# Shaping a minibinder for a COX assembly mitochondrial protein

The starting design is a 91-residue minibinder with three helices. It rests mainly by its first and third helices against its target, a COX assembly mitochondrial protein from the indigoferoid/millettioid clade.

Target sequence: MRREDTCERVEKALRECHQRVPPGPSRNSACRHLNQALAMCLVSLACPEESEAVRTLCSTAGTALKRHQCQQAQLSLSRCLSSHQTIP

Starting design: QSKKARKIIKRVFRKGFINWYLLMRALELGDYEKIIELAKEGIKFFKEAYKRLKKVADEDDEEAKQVLELIKERIENLKKLKKKAKKKLKK

Predicted starting complex, target first:
């Protein structure tokens, strides 16, 4: 399944969540997890390898080596994301 | 000492990535008001994180030095995003 297809499914779920919950402050709270999931999905499209590295290397408590690998992955993702976050 | 720095670094990435993630969506949608809001929140968070990490990090703490530099880079990026988003709203 392609990442674009997954993001489209999350967007659809978010639209459906907005249809179930009336407009107002409670809609933002009730649908927040889907909003965050869509944002993370878009990050995975922009920086797929970096996102995967963080997900795999930072998921476990670990040794000094594992903490170092996790931090290096986090630095790499951060810089990749910043390179995509521009306004022409 | 090192333990306090590791806690701050963990929080920088955990909460900082939420800001990055939400900005990615706001940029995709072209929601310039949300971009400004998120940039202001991010600048405030990262400035505080910089001060806290700088205070507790040992001089030879290379991991903390890398994170301090990343924070500075991110603040400058957020300032640029905020300025550009404000320009787009004036149109």
């Amino acid at each position: 399944m392609r990442r674009e297809d997954t993001c489209e499914r999350v967007e659809k779920a978010l639209r459906e969540c907005h249809q179930r919950v009336p407009p107002g402050p409670s809609r933002n709270s009730a649908c927040r997890h889907l909003n965050q999931a869509l944002a993370m999905c878009l990050v995975s499209l922009a920086c797929p390898e970096e996102s995967e590295a963080v997900r795999t290397l930072c998921s476990t408590a670990g040794t000094a080596l594992k903490r170092h690998q996790c931090q290096q992955a986090q630095l790499s993702l951060s810089r990749c994301l910043s390179s995509h976050q521009t306004i022409p | 000492q090192s333990k306090k720095a590791r806690k701050i670094i963990k929080r920088v990435f955990r909460k900082g990535f939420i800001n990055w993630y939400l900005l990615m969506r706001a940029l995709e949608l072209g929601d310039y008001e949300k971009i400004i809001e998120l940039a202001k929140e991010g600048i405030k968070f990262f400035k505080e994180a910089y001060k806290r990490l700088k205070k507790v990090a040992d001089e030879d703490d290379e991991e903390a030095k890398q994170v301090l530099e990343l924070i500075k880079e991110r603040i400058e990026n957020l300032k640029k995003l905020k300025k550009k988003a404000k320009k787009k709203l004036k149109k």

All structures and binding effects described here are computed predictions, not laboratory measurements. Target residues are always labelled as such, and all others belong to the binder.

On helix 1, Phe13, Phe17 and Trp20 lie along the helix that carries target Gln71 to Ser82, while Tyr21, Met24 and Arg25 meet the stretch from target Asn35 to Val43. Helix 3 sets Leu70 against target Leu75 and adds polar links, including a salt bridge from Glu73 to target Arg79. Leu27, Ile35 and Leu81 are among the side chains gathered around target Ile87, in the target's tail.

## Around the target's tail

Q: What is lysine in place of Leu81 likely to do to binding?

A: Likely diminish it, so the starting design stays. Leu81, on helix 3, rests against target Gln85, Thr86 and Ile87. Lysine adds a hydrogen bond to the backbone of target Gln85 but leaves target Thr86, and Arg74 loses its own bond to target Gln85. A charged side chain may be a poor replacement for leucine's nonpolar surface here.

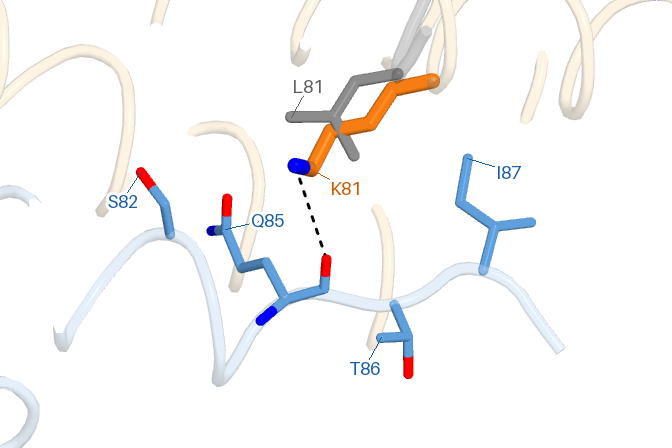
Lysine (orange) in place of Leu81 (gray), with target Ser82, Gln85, Thr86 and Ile87 in blue. In every panel, a dashed line is a polar contact in that particular model; the text counts only contacts that most of the models share.

Q: If the binder carried histidine in place of Asn77, would its binding get stronger?

A: Yes, it is predicted to get stronger. Asn77, on helix 3, only grazes target Ser82 and Gln85. Histidine settles against both and hydrogen-bonds to the backbone of target Gln85, although Arg25 loses its bond to target Asn35. The larger polar ring seems to close a gap. His77 is carried forward in the best design so far.

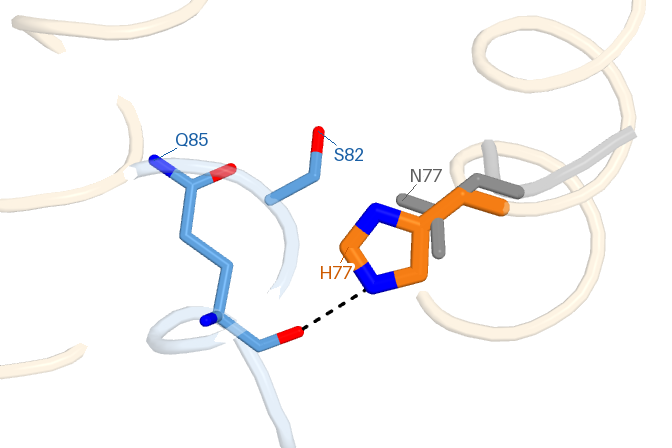
Histidine in place of Asn77, with target Ser82 and Gln85.

## The binding faces of helices 1 and 3

Q: Do tyrosine in place of Phe17 and phenylalanine in place of Ala85 leave the target bound more firmly than the best design so far does?

A: No, far less firmly in the prediction, and both are dropped. Phe17 lies against target Gln74, Leu77 and Ser78, whereas tyrosine meets target Leu77 and Leu81. On helix 3, Ala85 brushes target Ile87, but phenylalanine finds no lasting contact. Either the added hydroxyl or the added bulk could be responsible.

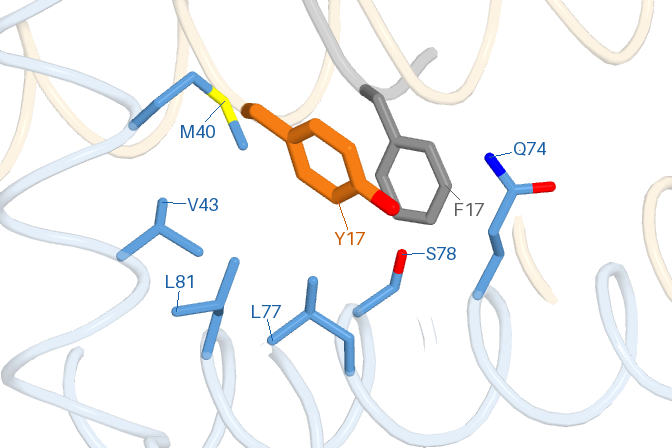
Tyrosine in place of Phe17, with target residues including Gln74, Leu77, Ser78 and Leu81.

Q: Do valine in place of Met24 and asparagine in place of Leu81 weaken or strengthen binding?

A: They greatly weaken predicted binding, and neither is kept. Met24 touches target Leu42, Leu81 and Gln85, while the binder's Leu81 supports the tail. The variant cannot be placed reliably on the target, so its contacts are unknown. Reduced nonpolar packing is a plausible cause, but only a guess.

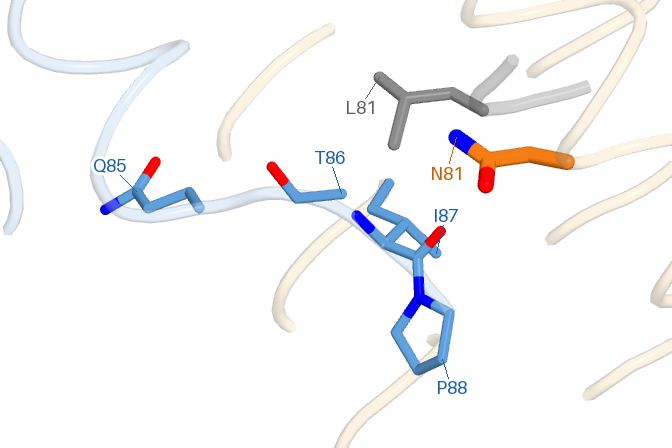
Asparagine in place of Leu81, with target Gln85, Thr86, Ile87 and Pro88.

Q: Is binding preserved with tyrosine in place of Phe13 and alanine in place of Glu73?

A: No, it is predicted to fall sharply, and the pair is discarded. Phe13 sits against target Gln74 and Leu75, and Glu73 pairs with target Arg79. Alanine cannot form that salt bridge, and tyrosine makes the ring more polar. The variant's position is too uncertain to show what becomes of the interface.

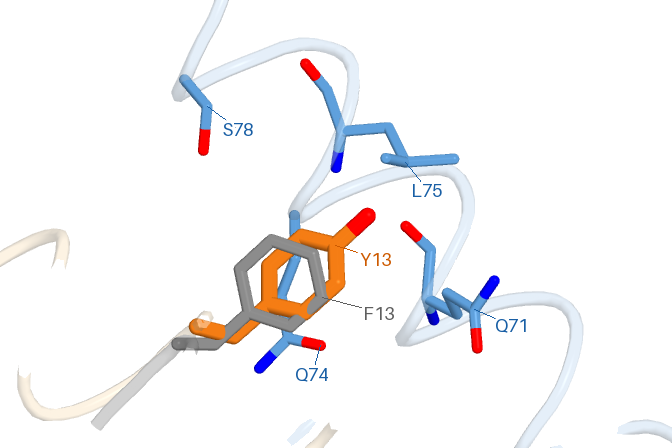
Tyrosine in place of Phe13, overlaid on the earlier design's pose, with target Gln71, Gln74, Leu75 and Ser78.

Q: Is glutamine in place of Leu29, together with asparagine in place of Glu63, harmful or helpful?

A: Harmful, by the prediction, so neither is adopted. Leu29, on helix 1, leans on target Glu11 and Leu38, and glutamine holds neither. On helix 3, Asn63 keeps glutamate's hydrogen bonds to target His68 and Gln71. The lost packing may matter, but so may the lost negative charge.

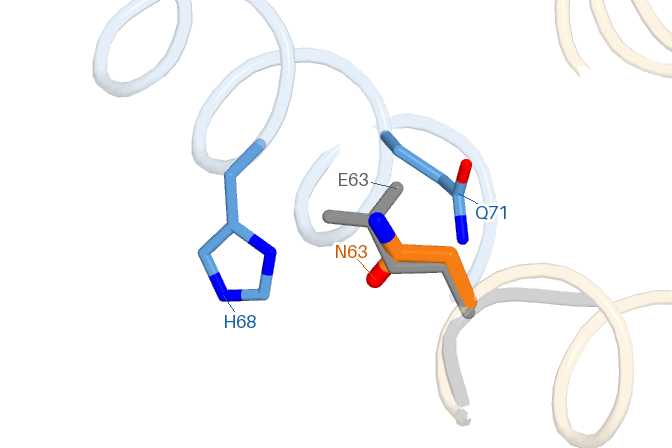
Asparagine in place of Glu63, with target His68 and Gln71.

Q: What are proline in place of Phe17 and leucine in place of Arg74 likely to do to binding?

A: Likely diminish it, and both are set aside. Proline gives up the ring's packing and merely skims target Val43 and Leu81; it also tends to distort helices. Leucine cannot make the hydrogen bonds that Arg74 sends from helix 3 to target Ser82 and Gln85. Either loss could explain the decline.

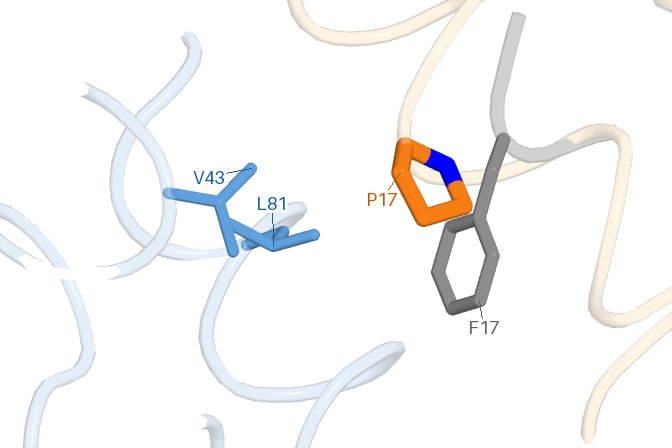
Proline in place of Phe17, with the earlier binder overlaid on the new pose beside target Val43 and Leu81.

Q: If the binder carried serine in place of Met24, would its binding get stronger?

A: No, it is expected to weaken instead, so Met24 stays. Methionine reaches across target Leu42, Leu81 and Gln85, while serine offers only a hydrogen bond to target Gln85. In this design, that bond apparently does not repay the lost packing.

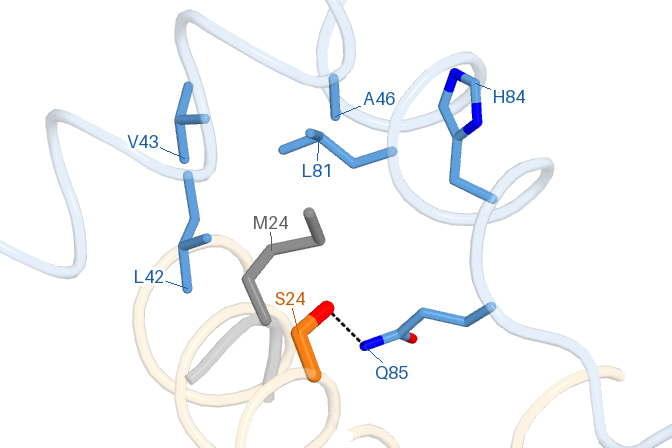
Serine in place of Met24, with target residues including Leu42, Leu81 and Gln85.

## The patch around target His68 and Gln72

Q: Do tyrosine in place of Phe46 and aspartate in place of Glu63 leave the target more firmly bound?

A: Yes, more firmly as modelled, and both join the best design so far. Position 46, on helix 2, has no stable target contact with either ring. Aspartate keeps glutamate's charge and its links to target His68 and Gln71 on a shorter side chain. Elsewhere, Arg25 gains a salt bridge to target Glu11, Phe17 reaches target Leu81, and Tyr21 meets target Asn35. Helix 1 may be seated better, though neither substitution can be credited alone.

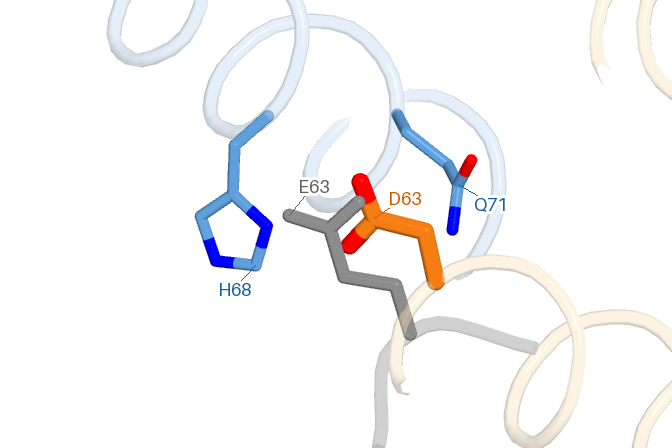
Aspartate in place of Glu63, with target His68 and Gln71.

Q: Does serine in place of both Gln66 and Ala85 weaken or strengthen binding?

A: It weakens computed binding severely, and the pair is dropped. Gln66, on helix 3, hydrogen-bonds to target Gln72 and lies against target Leu75. Serine there scarcely reaches target Leu75 and Arg79. Position 85 brushes target Ile87 as before, but Ile35 loses contact with that residue. Shortening Gln66 is a likely contributor, though it is not tested alone.

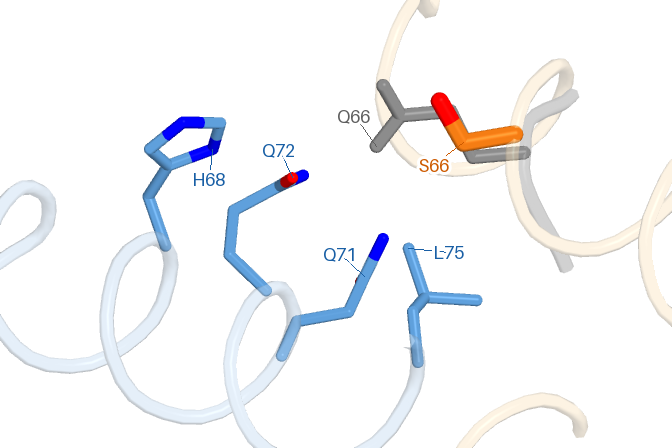
Serine in place of Gln66, with target His68, Gln71, Gln72 and Leu75.

## Where helix 1 meets the tail

Q: Is binding preserved with isoleucine in place of Leu23?

A: Yes, predicted binding is essentially preserved. Both side chains rest on target Gln85, as suits their similar size and chemistry. His77 stops packing against that glutamine at no evident cost. With nothing gained, Leu23 stays.

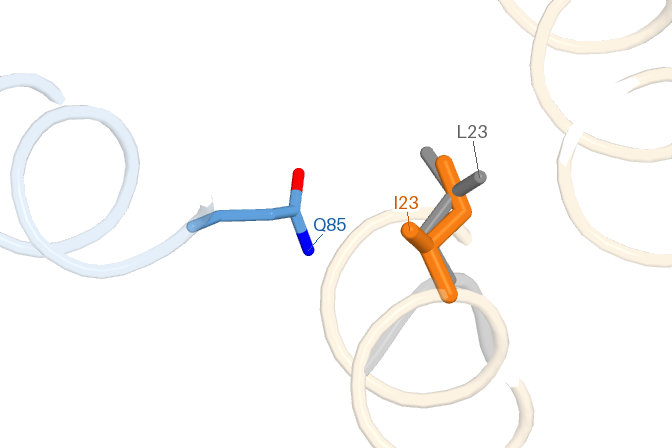
Isoleucine in place of Leu23, with target Gln85.

Q: Is methionine in place of Gln1, together with isoleucine in place of Leu27, harmful or helpful?

A: Helpful, by the prediction, and both enter the best design so far. Leu27 touches target Ile87, and isoleucine covers target Thr86 as well. Met1, at the binder's tip, just brushes target Gln71, where Gln1 has no lasting contact. Lys88 gains a hydrogen bond to the backbone of target Pro88, while Asp63 and Leu81 give up some packing. A closer fit to the tail is a reasonable reading, but the two effects cannot be separated.

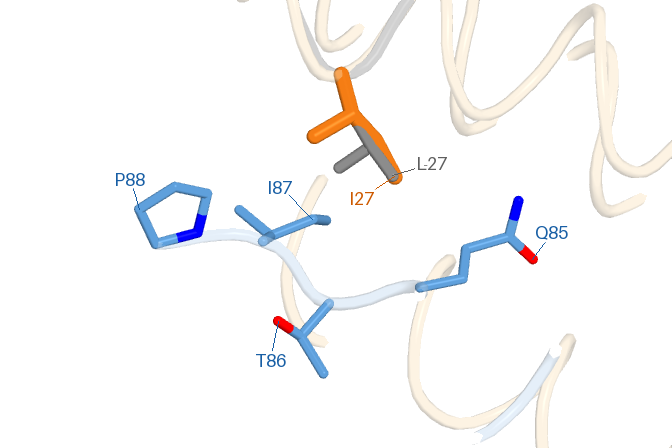
Isoleucine in place of Leu27, with target Gln85, Thr86, Ile87 and Pro88.

## The central face and the scaffold behind it

Q: What are lysine in place of Glu28 and valine in place of Leu70 likely to do to binding?

A: Likely diminish it a great deal, so neither is kept. Glu28, on helix 1, sits near the like-charged target Glu11. Lysine touches that residue without forming a salt bridge, and Arg25 loses its bridge to it. Valine keeps Leu70's contacts with target Leu75 and Arg79 but misses target Ser78. Any relief of repulsion seems outweighed by these losses.

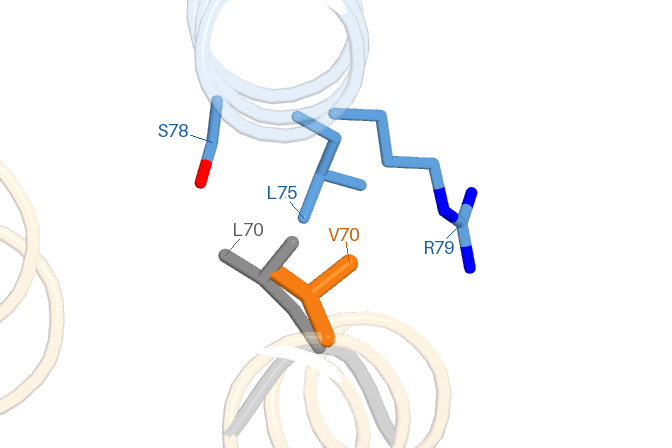
Valine in place of Leu70, with target Leu75, Ser78 and Arg79.

Q: If the binder carried valine in place of Ile36, would its binding get stronger?

A: No, it is expected to stay about the same, and Ile36 remains. Neither side chain at this helix 2 position engages the target steadily. Lys88 stops packing against target Ile87, but the small trim appears tolerated.

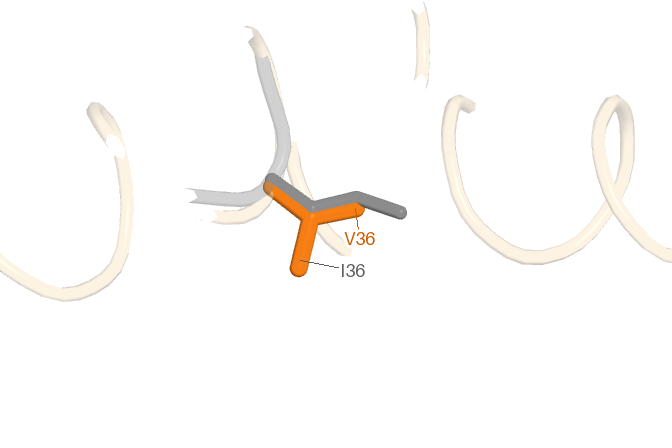
Valine in place of Ile36, with no target residue near enough to draw.

Q: Does threonine in place of Met24 leave the target bound more firmly than the best design so far does?

A: No, about as firmly in the prediction, so Met24 is retained. Methionine now rests only on target Gln85, and threonine hydrogen-bonds to it instead. Serine makes the same bond yet fares worse in the earlier design. Methionine may simply have less packing to lose now, or threonine's extra methyl group may help.

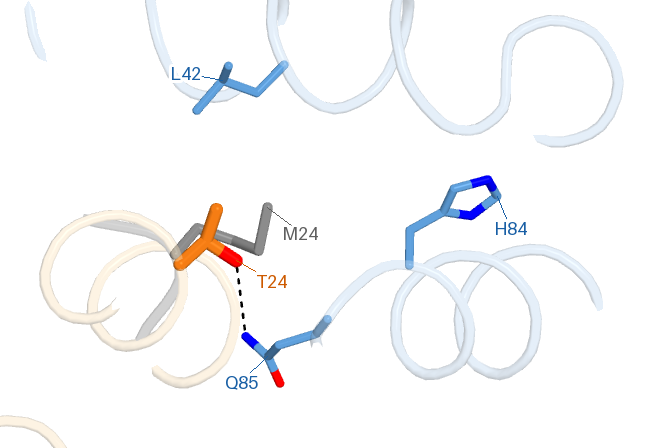
Threonine in place of Met24, with target Leu42, His84 and Gln85.

Q: Do proline in place of Phe17 and glutamine in place of Lys91 weaken or strengthen binding?

A: They weaken modelled binding and are left behind. Phe17 now nestles against target Ala39, Val43 and Leu81, while proline only grazes target Ala39, Met40 and Val43. Position 91, at the binder's end, makes no regular target contact in either form. Suspicion falls on proline, although both of its trials include another substitution.

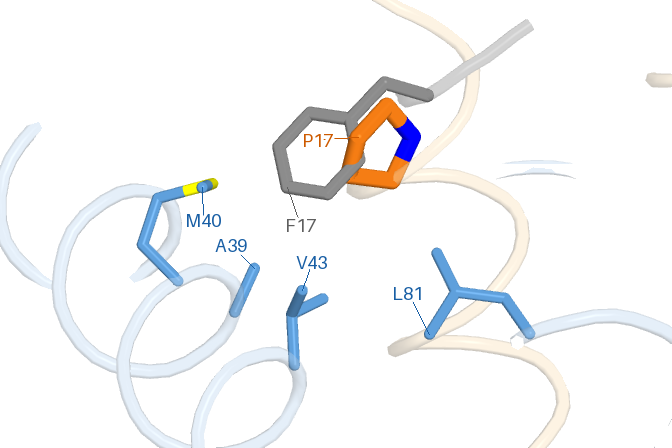
Proline in place of Phe17, with target Ala39, Met40, Val43 and Leu81.

Q: Is binding preserved with isoleucine in place of Leu23 and glutamate in place of Lys34?

A: No, predicted binding is reduced, and the pair is not kept. Ile23 still meets target Gln85, and position 34 on helix 2 has no firm target contact either way. Arg25 trades its salt bridge with target Glu11 for a hydrogen bond to target Asn35. Because Ile23 alone is neutral in an earlier design, the charge reversal is the likelier cause, presumably acting indirectly.

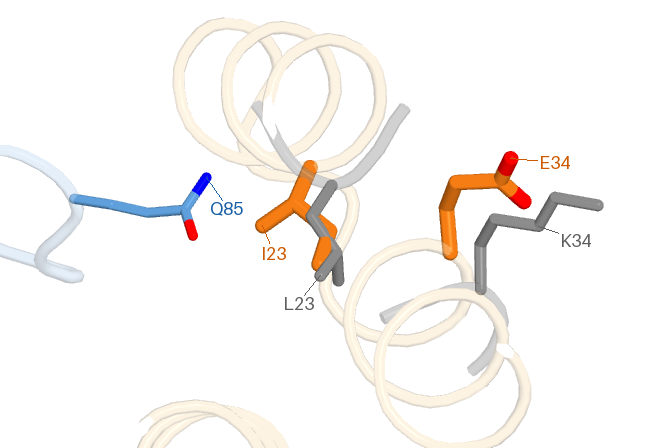
Isoleucine in place of Leu23 and glutamate in place of Lys34, with target Gln85.

Q: Is threonine in place of Ile9, together with histidine in place of Leu78, harmful or helpful?

A: Harmful, as computed, so both are dropped. Position 9 on helix 1 skims target Gln71 before and after, and position 78 on helix 3 has no settled target contact. Their own contacts therefore do not explain the result. More polar side chains may disturb the binder's fold, which would fit Phe17 slipping off target Leu81 and Leu70 off target Arg79.

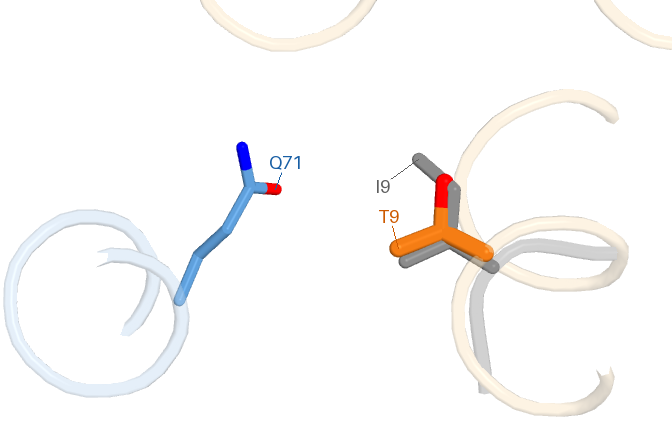
Threonine in place of Ile9, with target Gln71.

## The whole interface

The best design overall carries methionine in place of Gln1, isoleucine in place of Leu27, tyrosine in place of Phe46, aspartate in place of Glu63 and histidine in place of Asn77. It is predicted to bind far better than the starting design, and its interface is modelled with confidence.

Final design: MSKKARKIIKRVFRKGFINWYLLMRAIELGDYEKIIELAKEGIKFYKEAYKRLKKVADEDDEDAKQVLELIKERIEHLKKLKKKAKKKLKK

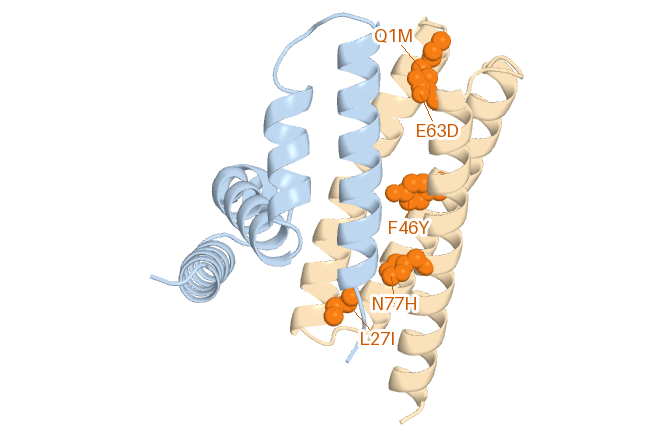
The final complex, with the target in pale blue, the binder in pale orange and the side chains that differ from the start as orange spheres.

Against the target's helices, the predictions favor large, mostly nonpolar side chains. Phe13 and Leu70 cover target Leu75, Phe17 and Trp20 cover target Val43 and Leu81, and Tyr21 lies across target Leu38, Ala39 and Leu42. Polar partners surround this packing: Arg25 for target Glu11, Asp63 for target His68, Gln66 for target Gln72 and Glu73 for target Arg79.

At the tail, they favor hydrogen bonds to target Gln85 from Arg74 and His77, the latter being the only substitution to help when tried alone. Target Ile87 suits a nonpolar surround of Ile27, Ile35 and Leu81. Isoleucine at binder position 23, threonine at 24 and valine at 36 are tolerated without gain.

The clearest things to avoid are lysine at binder position 81 and serine at 24. Paired trials also argue, less directly, against proline at 17, tyrosine at 13 or 17, shorter side chains at 66, 70, 73 or 74, and charge reversals at 28 or 34. Overall, the predictions favor adding a hydrogen bond while keeping the packing around it.